The target is a DUF305 domain-containing protein from Nocardioides, possibly a single domain of it, and the starting design is a 76-residue minibinder that meets it with two helices. All structures here are computed, and every statement about binding comes from a calculated assessment of the interface, not from a measurement.

Target sequence: MEIRTRYSTRATVVLCVAATLGLSGCGGAEESSDASPSSATSSAAPEGGQDDGSGVRVIRPGEPGEEAEEGPTELEPNEYSDADVEFMTMMIPHHRQALVISDLAADRAESQGVRRIASRIRDAQAPEIQAMARWLEARGQEVPAPEDDSVDMAEEMSGMGMGDMGMLTSDELLELVEADGPEFDRLFLDAMIGHHQGAVDMTEDLQADGSDIQALEMAADINIGQTAEIGRMEDVKDSL

Starting design: MSEKDKRDLLILRKDIRFLRIMARKAAEIAENYIRALESGDGDLIEEAEEDFDYKMDAVAIGLVRFKDRVIRMLKE

This is the structural model for those sequences.
Amino acid sequence: MEIRTRYSTRATVVLCVAATLGLSGCGGAEESSDASPSSATSSAAPEGGQDDGSGVRVIRPGEPGEEAEEGPTELEPNEYSDADVEFMTMMIPHHRQALVISDLAADRAESQGVRRIASRIRDAQAPEIQAMARWLEARGQEVPAPEDDSVDMAEEMSGMGMGDMGMLTSDELLELVEADGPEFDRLFLDAMIGHHQGAVDMTEDLQADGSDIQALEMAADINIGQTAEIGRMEDVKDSL
Amino acid sequence: MSEKDKRDLLILRKDIRFLRIMARKAAEIAENYIRALESGDGDLIEEAEEDFDYKMDAVAIGLVRFKDRVIRMLKE
Repeated sequence: MEIRTRYSTRATVVLCVAATLGLSGCGGAEESSDASPSSATSSAAPEGGQDDGSGVRVIRPGEPGEEAEEGPTELEPNEYSDADVEFMTMMIPHHRQALVISDLAADRAESQGVRRIASRIRDAQAPEIQAMARWLEARGQEVPAPEDDSVDMAEEMSGMGMGDMGMLTSDELLELVEADGPEFDRLFLDAMIGHHQGAVDMTEDLQADGSDIQALEMAADINIGQTAEIGRMEDVKDSL
Repeated sequence: MSEKDKRDLLILRKDIRFLRIMARKAAEIAENYIRALESGDGDLIEEAEEDFDYKMDAVAIGLVRFKDRVIRMLKE
């Protein structure tokens, strides 16, 4: 079943990848140059890579006293927005809760699929926390401390009208702590799927409101990874 | 052009940036799978194939959501 479904999805994915790769032209990934034209074209003018988006490439003649003032794209405020900062600030404790939940599986899960999922989540999300923390630090922003990962953050998100973003309450965490075996497996998968969907929703909000390219790339990585993990969890859940 | 039209075009330009990012991520996912195939290591190949399948499905979902949002915006 899952294999058949995956083959069908693979056909869909191949089509979408081709469309994505041809964003400005559906060239297929197969110009698959036998590789070496790059060295032969080393003398080519460096036209493509200069898309600097800075004010440099825009020159608007005609303004007196600004020889070509390039239209003052202010030189460096920074390209990040409050939405980018909010995303990082909220996603860090969200991820930390996923690590807490995943740690419970080692001694409680009966399903090897659940234990493997918990291990994958930890391996993926711990580095993402570090990357988001570095992004905040590089911009002089405060990094949420581990003690700020409490239920208070879930209530803060809800109080902002954003819902709880899939965060577990203290009662839901307690249910997981007290469960084991098949009961743990079911509670874990249900909770973690909702938790991941909250992260996916947060990445989609940043897509709409974000400005910083590095933040948007992190959000895309999180979106893809968390959506993929939901698929893995749904497949394990169907096999229980 | 109305103010709504201007905001819609700005949103679409941000969405184009998202599409470019997703395209690059999809290529990286495929390259990782190719590298695993080139390794000849059966365990790495099996793991990379599973990862490729789930992550490319995620990319496809994201592209469908993008298309639906554009269509919805243009009909408003």

The binder lies mainly against a helical region near the target's C-terminus. On the binder's first helix, Asp15 and Phe18 meet target Gln207, Ile21 rests against Leu216 and Glu217, and Arg24 and Lys25 form salt bridges with Glu217 and Asp221. Binder Met22, Lys25, Lys55, Ala58 and Val59 gather around target Ile224. On the second helix, Tyr54 lies across target Ala228, Gly231, Arg232 and Asp235, Glu50 and Asp51 pair with Arg232, and Arg65 pairs with Glu204. A few further contacts reach the target's N-terminal segment.

Each design below mutates the parent, meaning the best design so far, which at first is the starting one. Mutations are always in the binder.

Ala23Gly/Ile29His/Glu50Asp is predicted to impair binding. Glycine gives up the contact of Ala23 with target Leu21 and is also a poor helix former. Asp50, one carbon shorter than glutamate, keeps the salt bridge to target Arg232 but loses the one to Arg120. His29 only grazes target Ile224, as isoleucine did. Any of the three mutations could contribute.

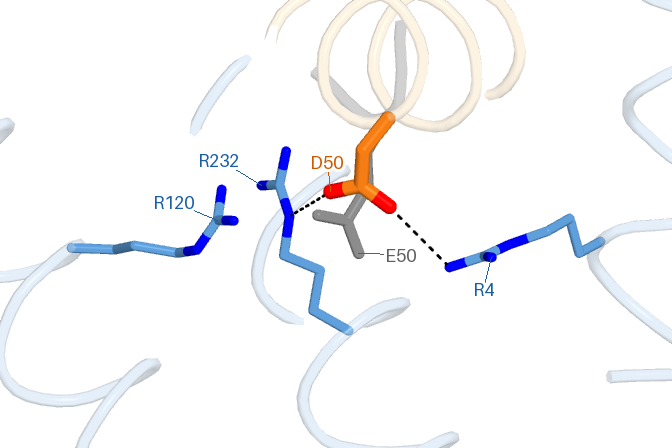
Glu50Asp with target Arg4, Arg120 and Arg232; in the close-ups the old side chain is gray, the new one orange and the target's residues blue. Here and below, any dashes link polar atoms that lie close in one sampled model; a bond that most other predictions lack is treated as absent in the text.

Lys14Ala is disfavored by the calculation. The lysine lightly touches target Ala208, Asp209 and Gly210, where a helix runs into a loop, while alanine only brushes Gln207. The binder moves and its Arg17 settles against target Leu216, without making up the difference. A long, positive side chain may suit this spot, since the C-terminal end of a helix exposes backbone carbonyls.

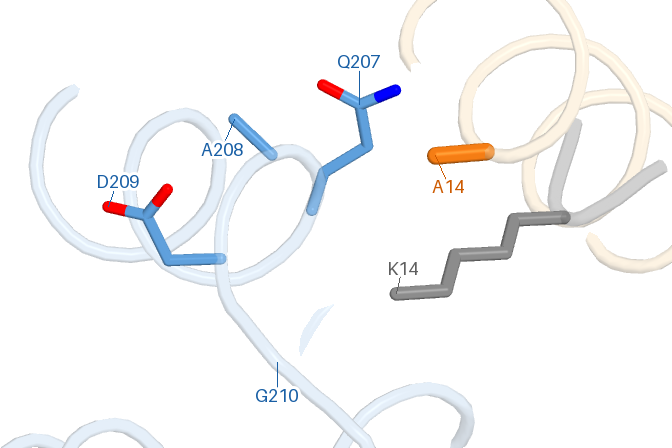
Lys14Ala with target Gln207, Ala208, Asp209 and Gly210.

With Ile16Leu/Arg17Lys/Asp51Lys, predicted binding is sharply reduced. Position 16 has no lasting contact either way, and Lys17 lies against target Leu216, which the arginine only skimmed. The clearest loss is the salt bridge from Asp51 to target Arg232. Putting a positive charge where that arginine had an acidic partner is the likeliest cause, though the mutation is not tested alone.

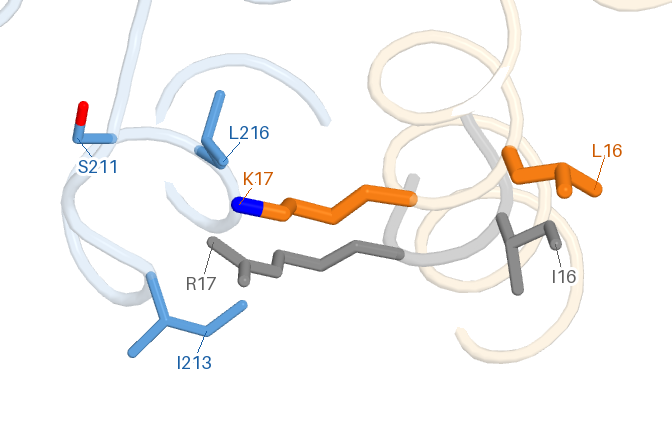
Arg17Lys and Ile16Leu with target Ser211, Ile213 and Leu216.

Ala58Asn/Arg65Tyr/Arg69Tyr is strongly disfavored, and the calculation cannot place the binder reliably. In the parent, the methyl group of Ala58 fits against target Ile224 and Thr227, a site that probably accommodates a larger, polar amide poorly. Tyrosine at 65 also cannot reproduce the salt bridge to target Glu204, while Arg69 has only a light touch on Gln207 to lose.

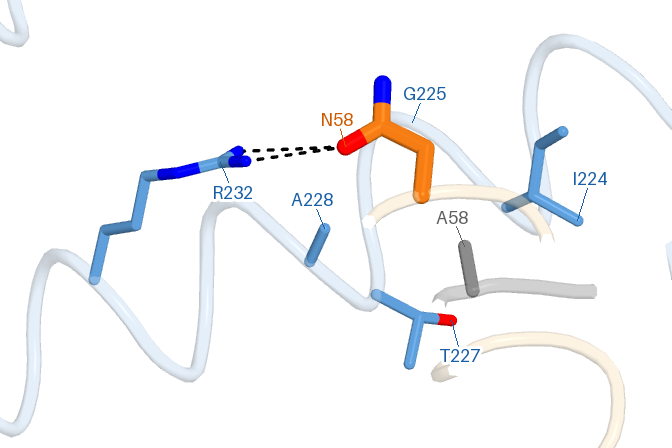
Ala58Asn with target Ile224, Thr227 and Ala228.

Ile16Glu/Phe18Met/Tyr54Asn is predicted to impair binding severely. Glu16 stays off the target, and Met18 keeps the contact with target Gln207 and adds Leu216. Position 54 loses the most. The tyrosine ring covers target Ala228, Gly231 and Arg232 and its hydroxyl hydrogen-bonds to Asp235, whereas asparagine reaches only Ala228. Small residues on a target helix leave a flat patch that a ring fills well, which may explain the drop. Binder Glu50 also loses its salt bridge to Arg120.

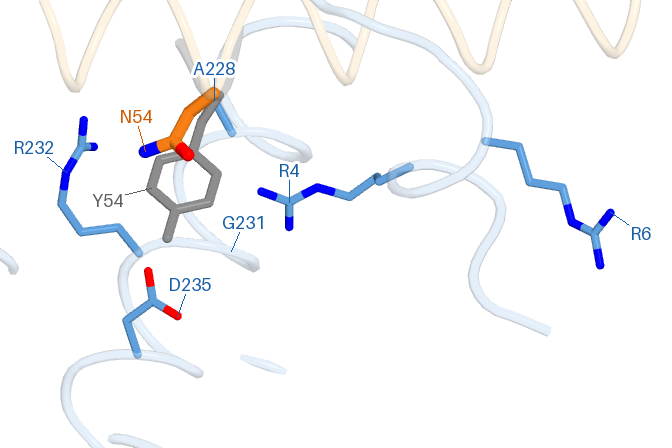
Tyr54Asn with target Ala228, Gly231, Arg232 and Asp235.

Ala58Leu on its own greatly reduces predicted binding, leaving no dependable model of the complex. Leucine is hydrophobic and at home in a helix, so size is the probable problem. Alanine already touches target Ile224 and Thr227, and three more carbons would tend to push the helices apart.

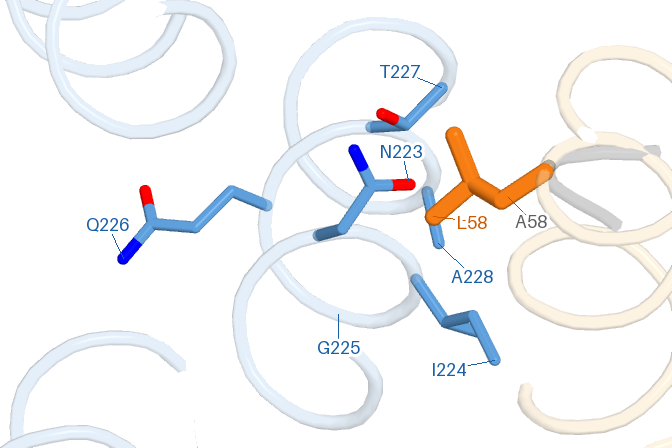
Ala58Leu laid onto the parent's pose, with target Ile224, Thr227 and Ala228.

Ile21Met/Ala26Leu/Ala58Leu is also heavily disfavored, again without a reliable placement. In the parent, Ile21 leans on target Leu216 and Glu217, and Ala26 grazes Val17. Since Ala58Leu alone has this effect, the design says little about the other two mutations except that they do not rescue it.

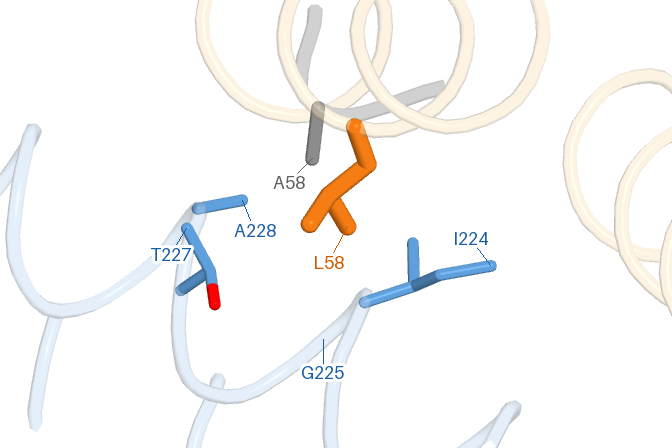
Ala58Leu with target Ile224, Gly225, Thr227 and Ala228.

For Lys25Leu/Tyr54Asp/Arg69Tyr, predicted binding falls steeply and the binder's position becomes uncertain. Lys25 does two jobs in the parent, laying its carbon chain against target Ile224 and pairing its amine with Asp221, and leucine could do only the first. Asp54 removes the ring and brings a negative charge near target Asp235. Both are plausible causes, and neither can be separated from the change at 69.

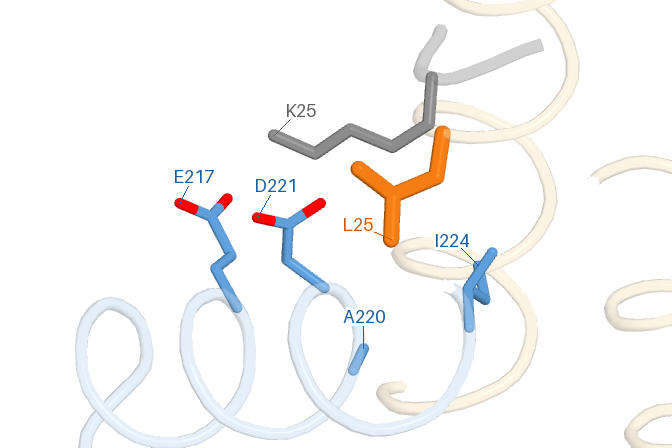
Lys25Leu with target Glu217, Ala220, Asp221 and Ile224.

Gly62Ala is predicted to improve binding. Glycine makes no lasting contact, and the added methyl group just reaches target Asn223. As the binder resettles, its Arg17 lies against Leu216 and its Arg69 hydrogen-bonds to Gln207, while Asp53 draws back from Arg10. The direct contact is slight, so part of the gain may come from alanine steadying the second helix. This design becomes the parent.

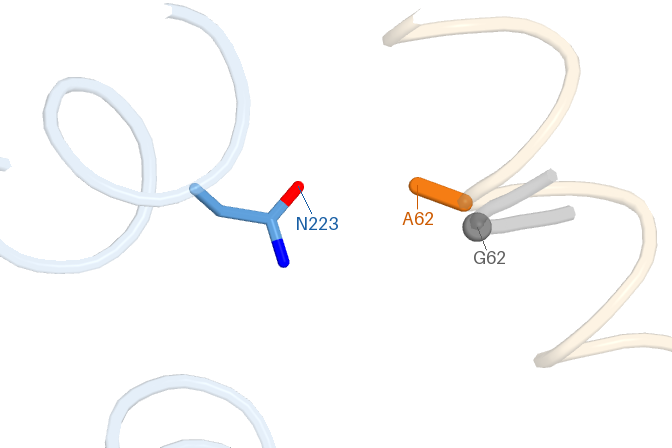
Gly62Ala with target Asn223.

Lys14Arg/Ala27Glu/Met73Glu is favored by the calculation. Where lysine only brushed target Ala208, arginine rests against it and hydrogen-bonds to its backbone, a good use of a guanidinium group at the end of a helix. Positions 27 and 73 stay clear of the target. There are apparent costs too: binder Arg69 loses its hydrogen bond to Gln207, and binder Glu28 comes close to the similarly charged Asp221. Arg14 makes the visible new contact, but the gain belongs to the three mutations together, and all are carried forward.

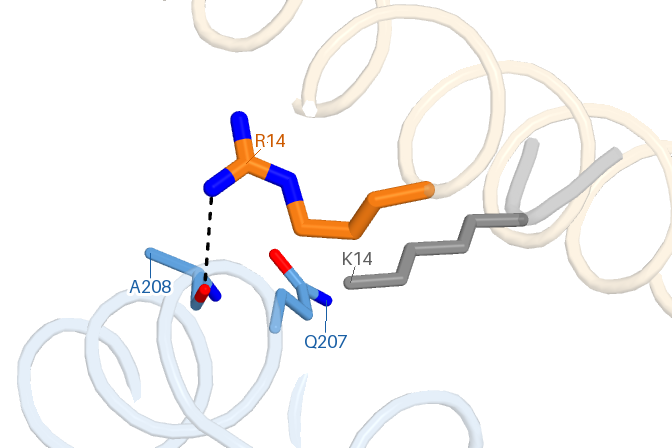
Lys14Arg with target Gln207 and Ala208.

Glu49Lys leaves predicted binding essentially unchanged. Glu49 pairs with target Arg10 in the starting design, but that contact is absent in the current parent, and lysine makes no new one. Reversing a charge that has no partner seems to matter little, and the parent is retained.

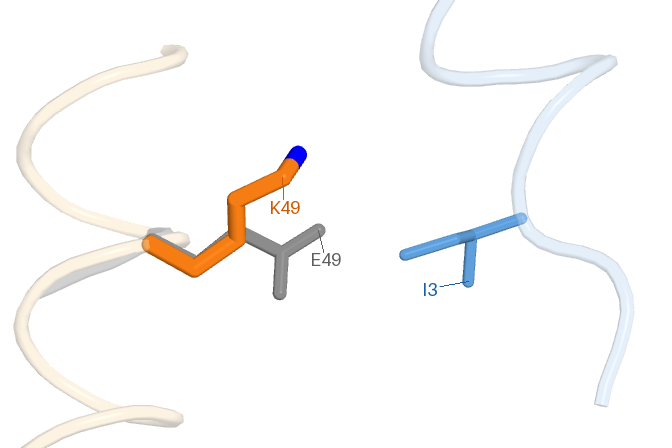
Glu49Lys with target Ile3, the parent laid onto the new pose.

Arg14Met/Asp53Asn/Val64Ala reduces predicted binding. Methionine is long, but its side chain cannot donate the hydrogen bond to the backbone of target Ala208, and it only skims Ala208 and Gly210. Asn53 loses the salt bridge and close contact that Asp53 has with target Arg10 in this parent. Position 64 is off the interface in both designs. Two polar interactions thus disappear together, and this design alone cannot say which matters more.

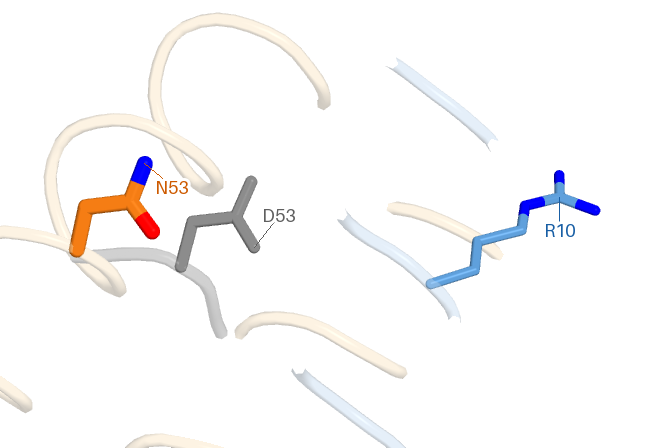
Asp53Asn with target Arg10.

Ile29Ala is predicted to impair binding greatly, and no trustworthy complex emerges. The contacts do not explain this, since Ile29 only grazes target Ile224. Its bulk may support the binder's own helix pair or the residues that surround Ile224. A residue can evidently matter in the calculation while contributing little direct contact.

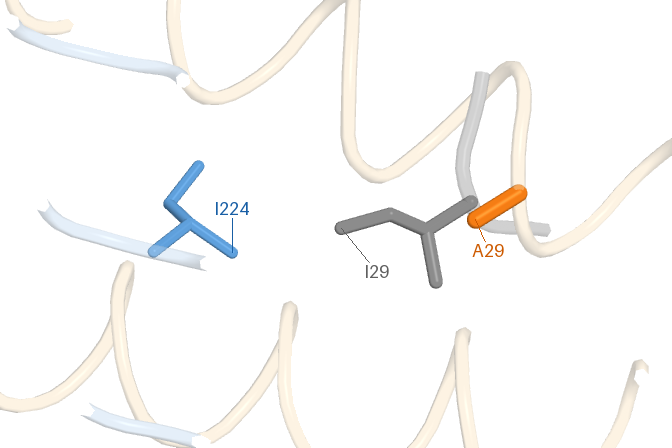
Ile29Ala laid onto the parent's pose, with target Ile224.

Arg14Lys/Glu27Ala/Asp53Lys is neither favored nor disfavored. Lys14 keeps the hydrogen bond to the backbone of target Ala208, Ala27 stays off the target, and Lys53 loses the salt bridge to Arg10. Binder Arg17 and Ile21 part from Ile213 and Glu217, while Glu28 moves away from Asp221. Losses and relief may offset one another, but the result suggests that the Arg10 bridge is dispensable and that the earlier drop with Met14 owes more to the missing hydrogen bond. The parent stays.

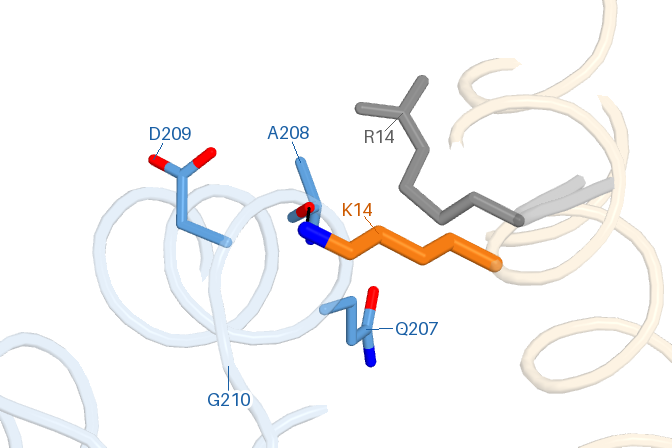
Arg14Lys with target Gln207, Ala208, Asp209 and Gly210.

With Leu9Ala/Asp15Tyr/Glu46Ala, predicted binding is improved. None of these positions holds a contact with the target before or after, including Asp15, whose initial hydrogen bond to Gln207 is already gone. The effect appears to be indirect. The binder adjusts so that its Arg17 hydrogen-bonds to the backbone of target Gln207 and its Phe66 lies against Gln207 and Ala208, while Arg14 and Arg17 ease away from Ala208 and Ile213, respectively. Removing two negative charges might help against an acidic surface, but no single mutation can be credited. All three pass into the new parent.

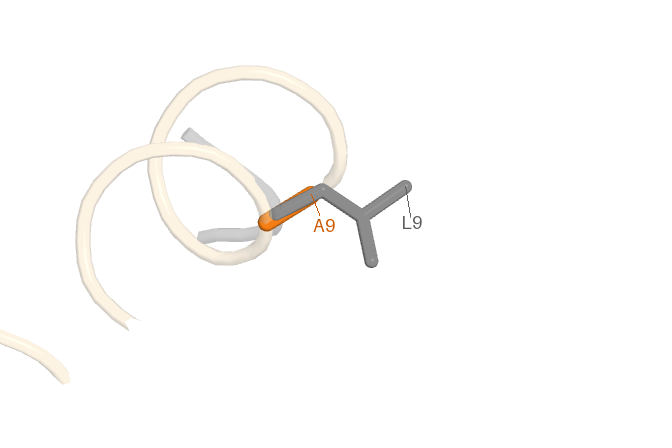
Leu9Ala, the parent laid onto the new pose, with no target residue near enough to draw.

Phe66Tyr makes no appreciable difference to predicted binding. The ring still lies against target Gln207 and Ala208, the new hydroxyl hydrogen-bonds to the backbone of Gln207, and binder Ala60 gains a contact with Val17. An extra hydrogen bond need not be a net gain, perhaps because its partners must give up water to form it. Phenylalanine is kept.

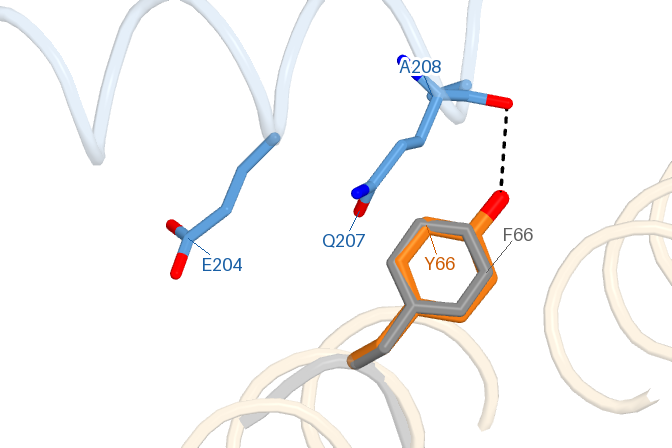
Phe66Tyr with target Glu204, Gln207 and Ala208, the parent laid onto the new pose.

Under Arg20Trp, predicted binding stays about the same. Neither side chain keeps hold of the target, so the large indole adds no lasting interface, and the mutation is not carried forward.

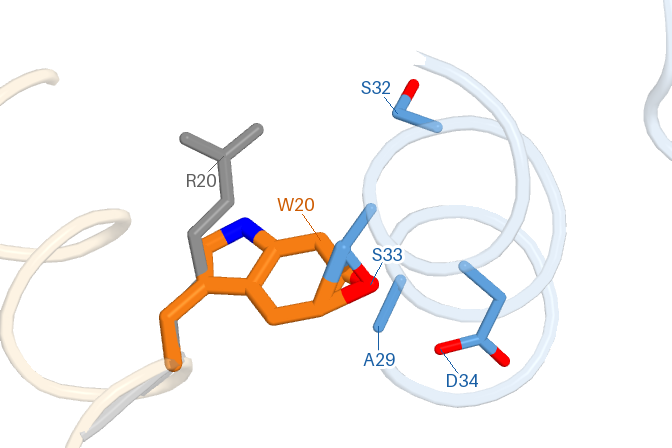
Arg20Trp with target Ala29, Ser32, Ser33 and Asp34, the parent laid onto the new pose.

Asp51Tyr/Tyr54Glu/Phe66Lys is disfavored by the calculation. Tyr51 loses the salt bridge to target Arg232. Glu54 takes over that pairing but gives up the ring's broad contact and the hydrogen bond to Asp235. Lys66 only brushes Gln207 and Ala208, and binder Arg65 and Arg69 sit less closely against Glu204 and Ala208. Preserving a salt bridge apparently does not compensate for losing aromatic contacts at both ends of the interface.

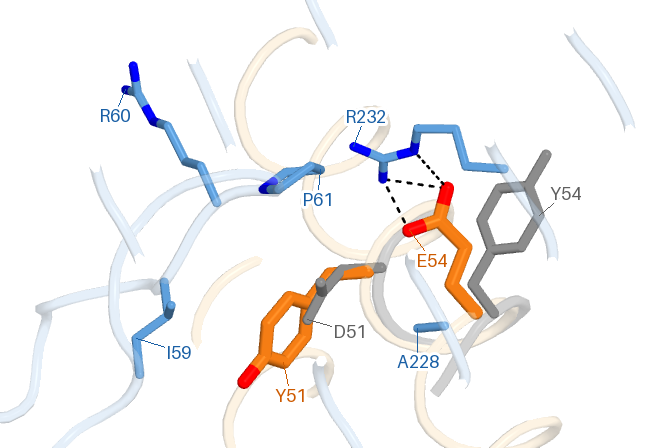
Tyr54Glu and Asp51Tyr with target Arg60, Ala228 and Arg232, the parent laid onto the new pose.

The best design overall is therefore the last parent, which carries Leu9Ala/Lys14Arg/Asp15Tyr/Ala27Glu/Glu46Ala/Gly62Ala/Met73Glu. Its predicted binding is much better than that of the starting design, and its interface is modelled with confidence.

Final design: MSEKDKRDALILRRYIRFLRIMARKAEEIAENYIRALESGDGDLIAEAEEDFDYKMDAVAIALVRFKDRVIRELKE

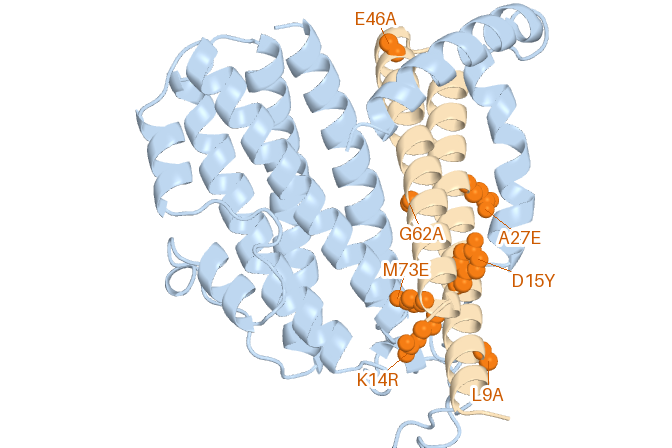
The final complex, with the target pale blue, the binder pale orange and side chains that differ from the start as orange spheres.

The predictions favor a binder that fits closely around target Ile224, using Met22, Lys25, Lys55, Ala58 and Val59. Position 58 should stay small, alanine is preferred to glycine at 62, and position 29 should keep its isoleucine. These preferences rest on single mutations and are the best supported. Mostly combined mutations point to tyrosine at 54, covering the patch from target Ala228 to Asp235, and an acid at 51 facing Arg232. Around target Gln207 and Ala208, the favored arrangement has arginine or lysine at 14, Arg17 bonding to the backbone, Phe18, and phenylalanine or tyrosine at 66, with Ile21 covering the neighboring Ile213 and Leu216.

The target's acidic residues are met by positive side chains in the final model: Arg24 at Glu217, Lys25 at Asp221, Arg65 at Asp201 and Glu204, and Arg69 at Asp205. Binder Glu28 remains near Asp221, a possible repulsion that no design tests directly. Positions 20 and 49 tolerate the changes tried, and the contacts with target Arg10 seem optional. The predictions argue against adding bulk at 58, trimming 29 to alanine, putting a nonpolar side chain at 14 or a positive one at 51, and trading the rings at 54 and 66 for polar or charged side chains.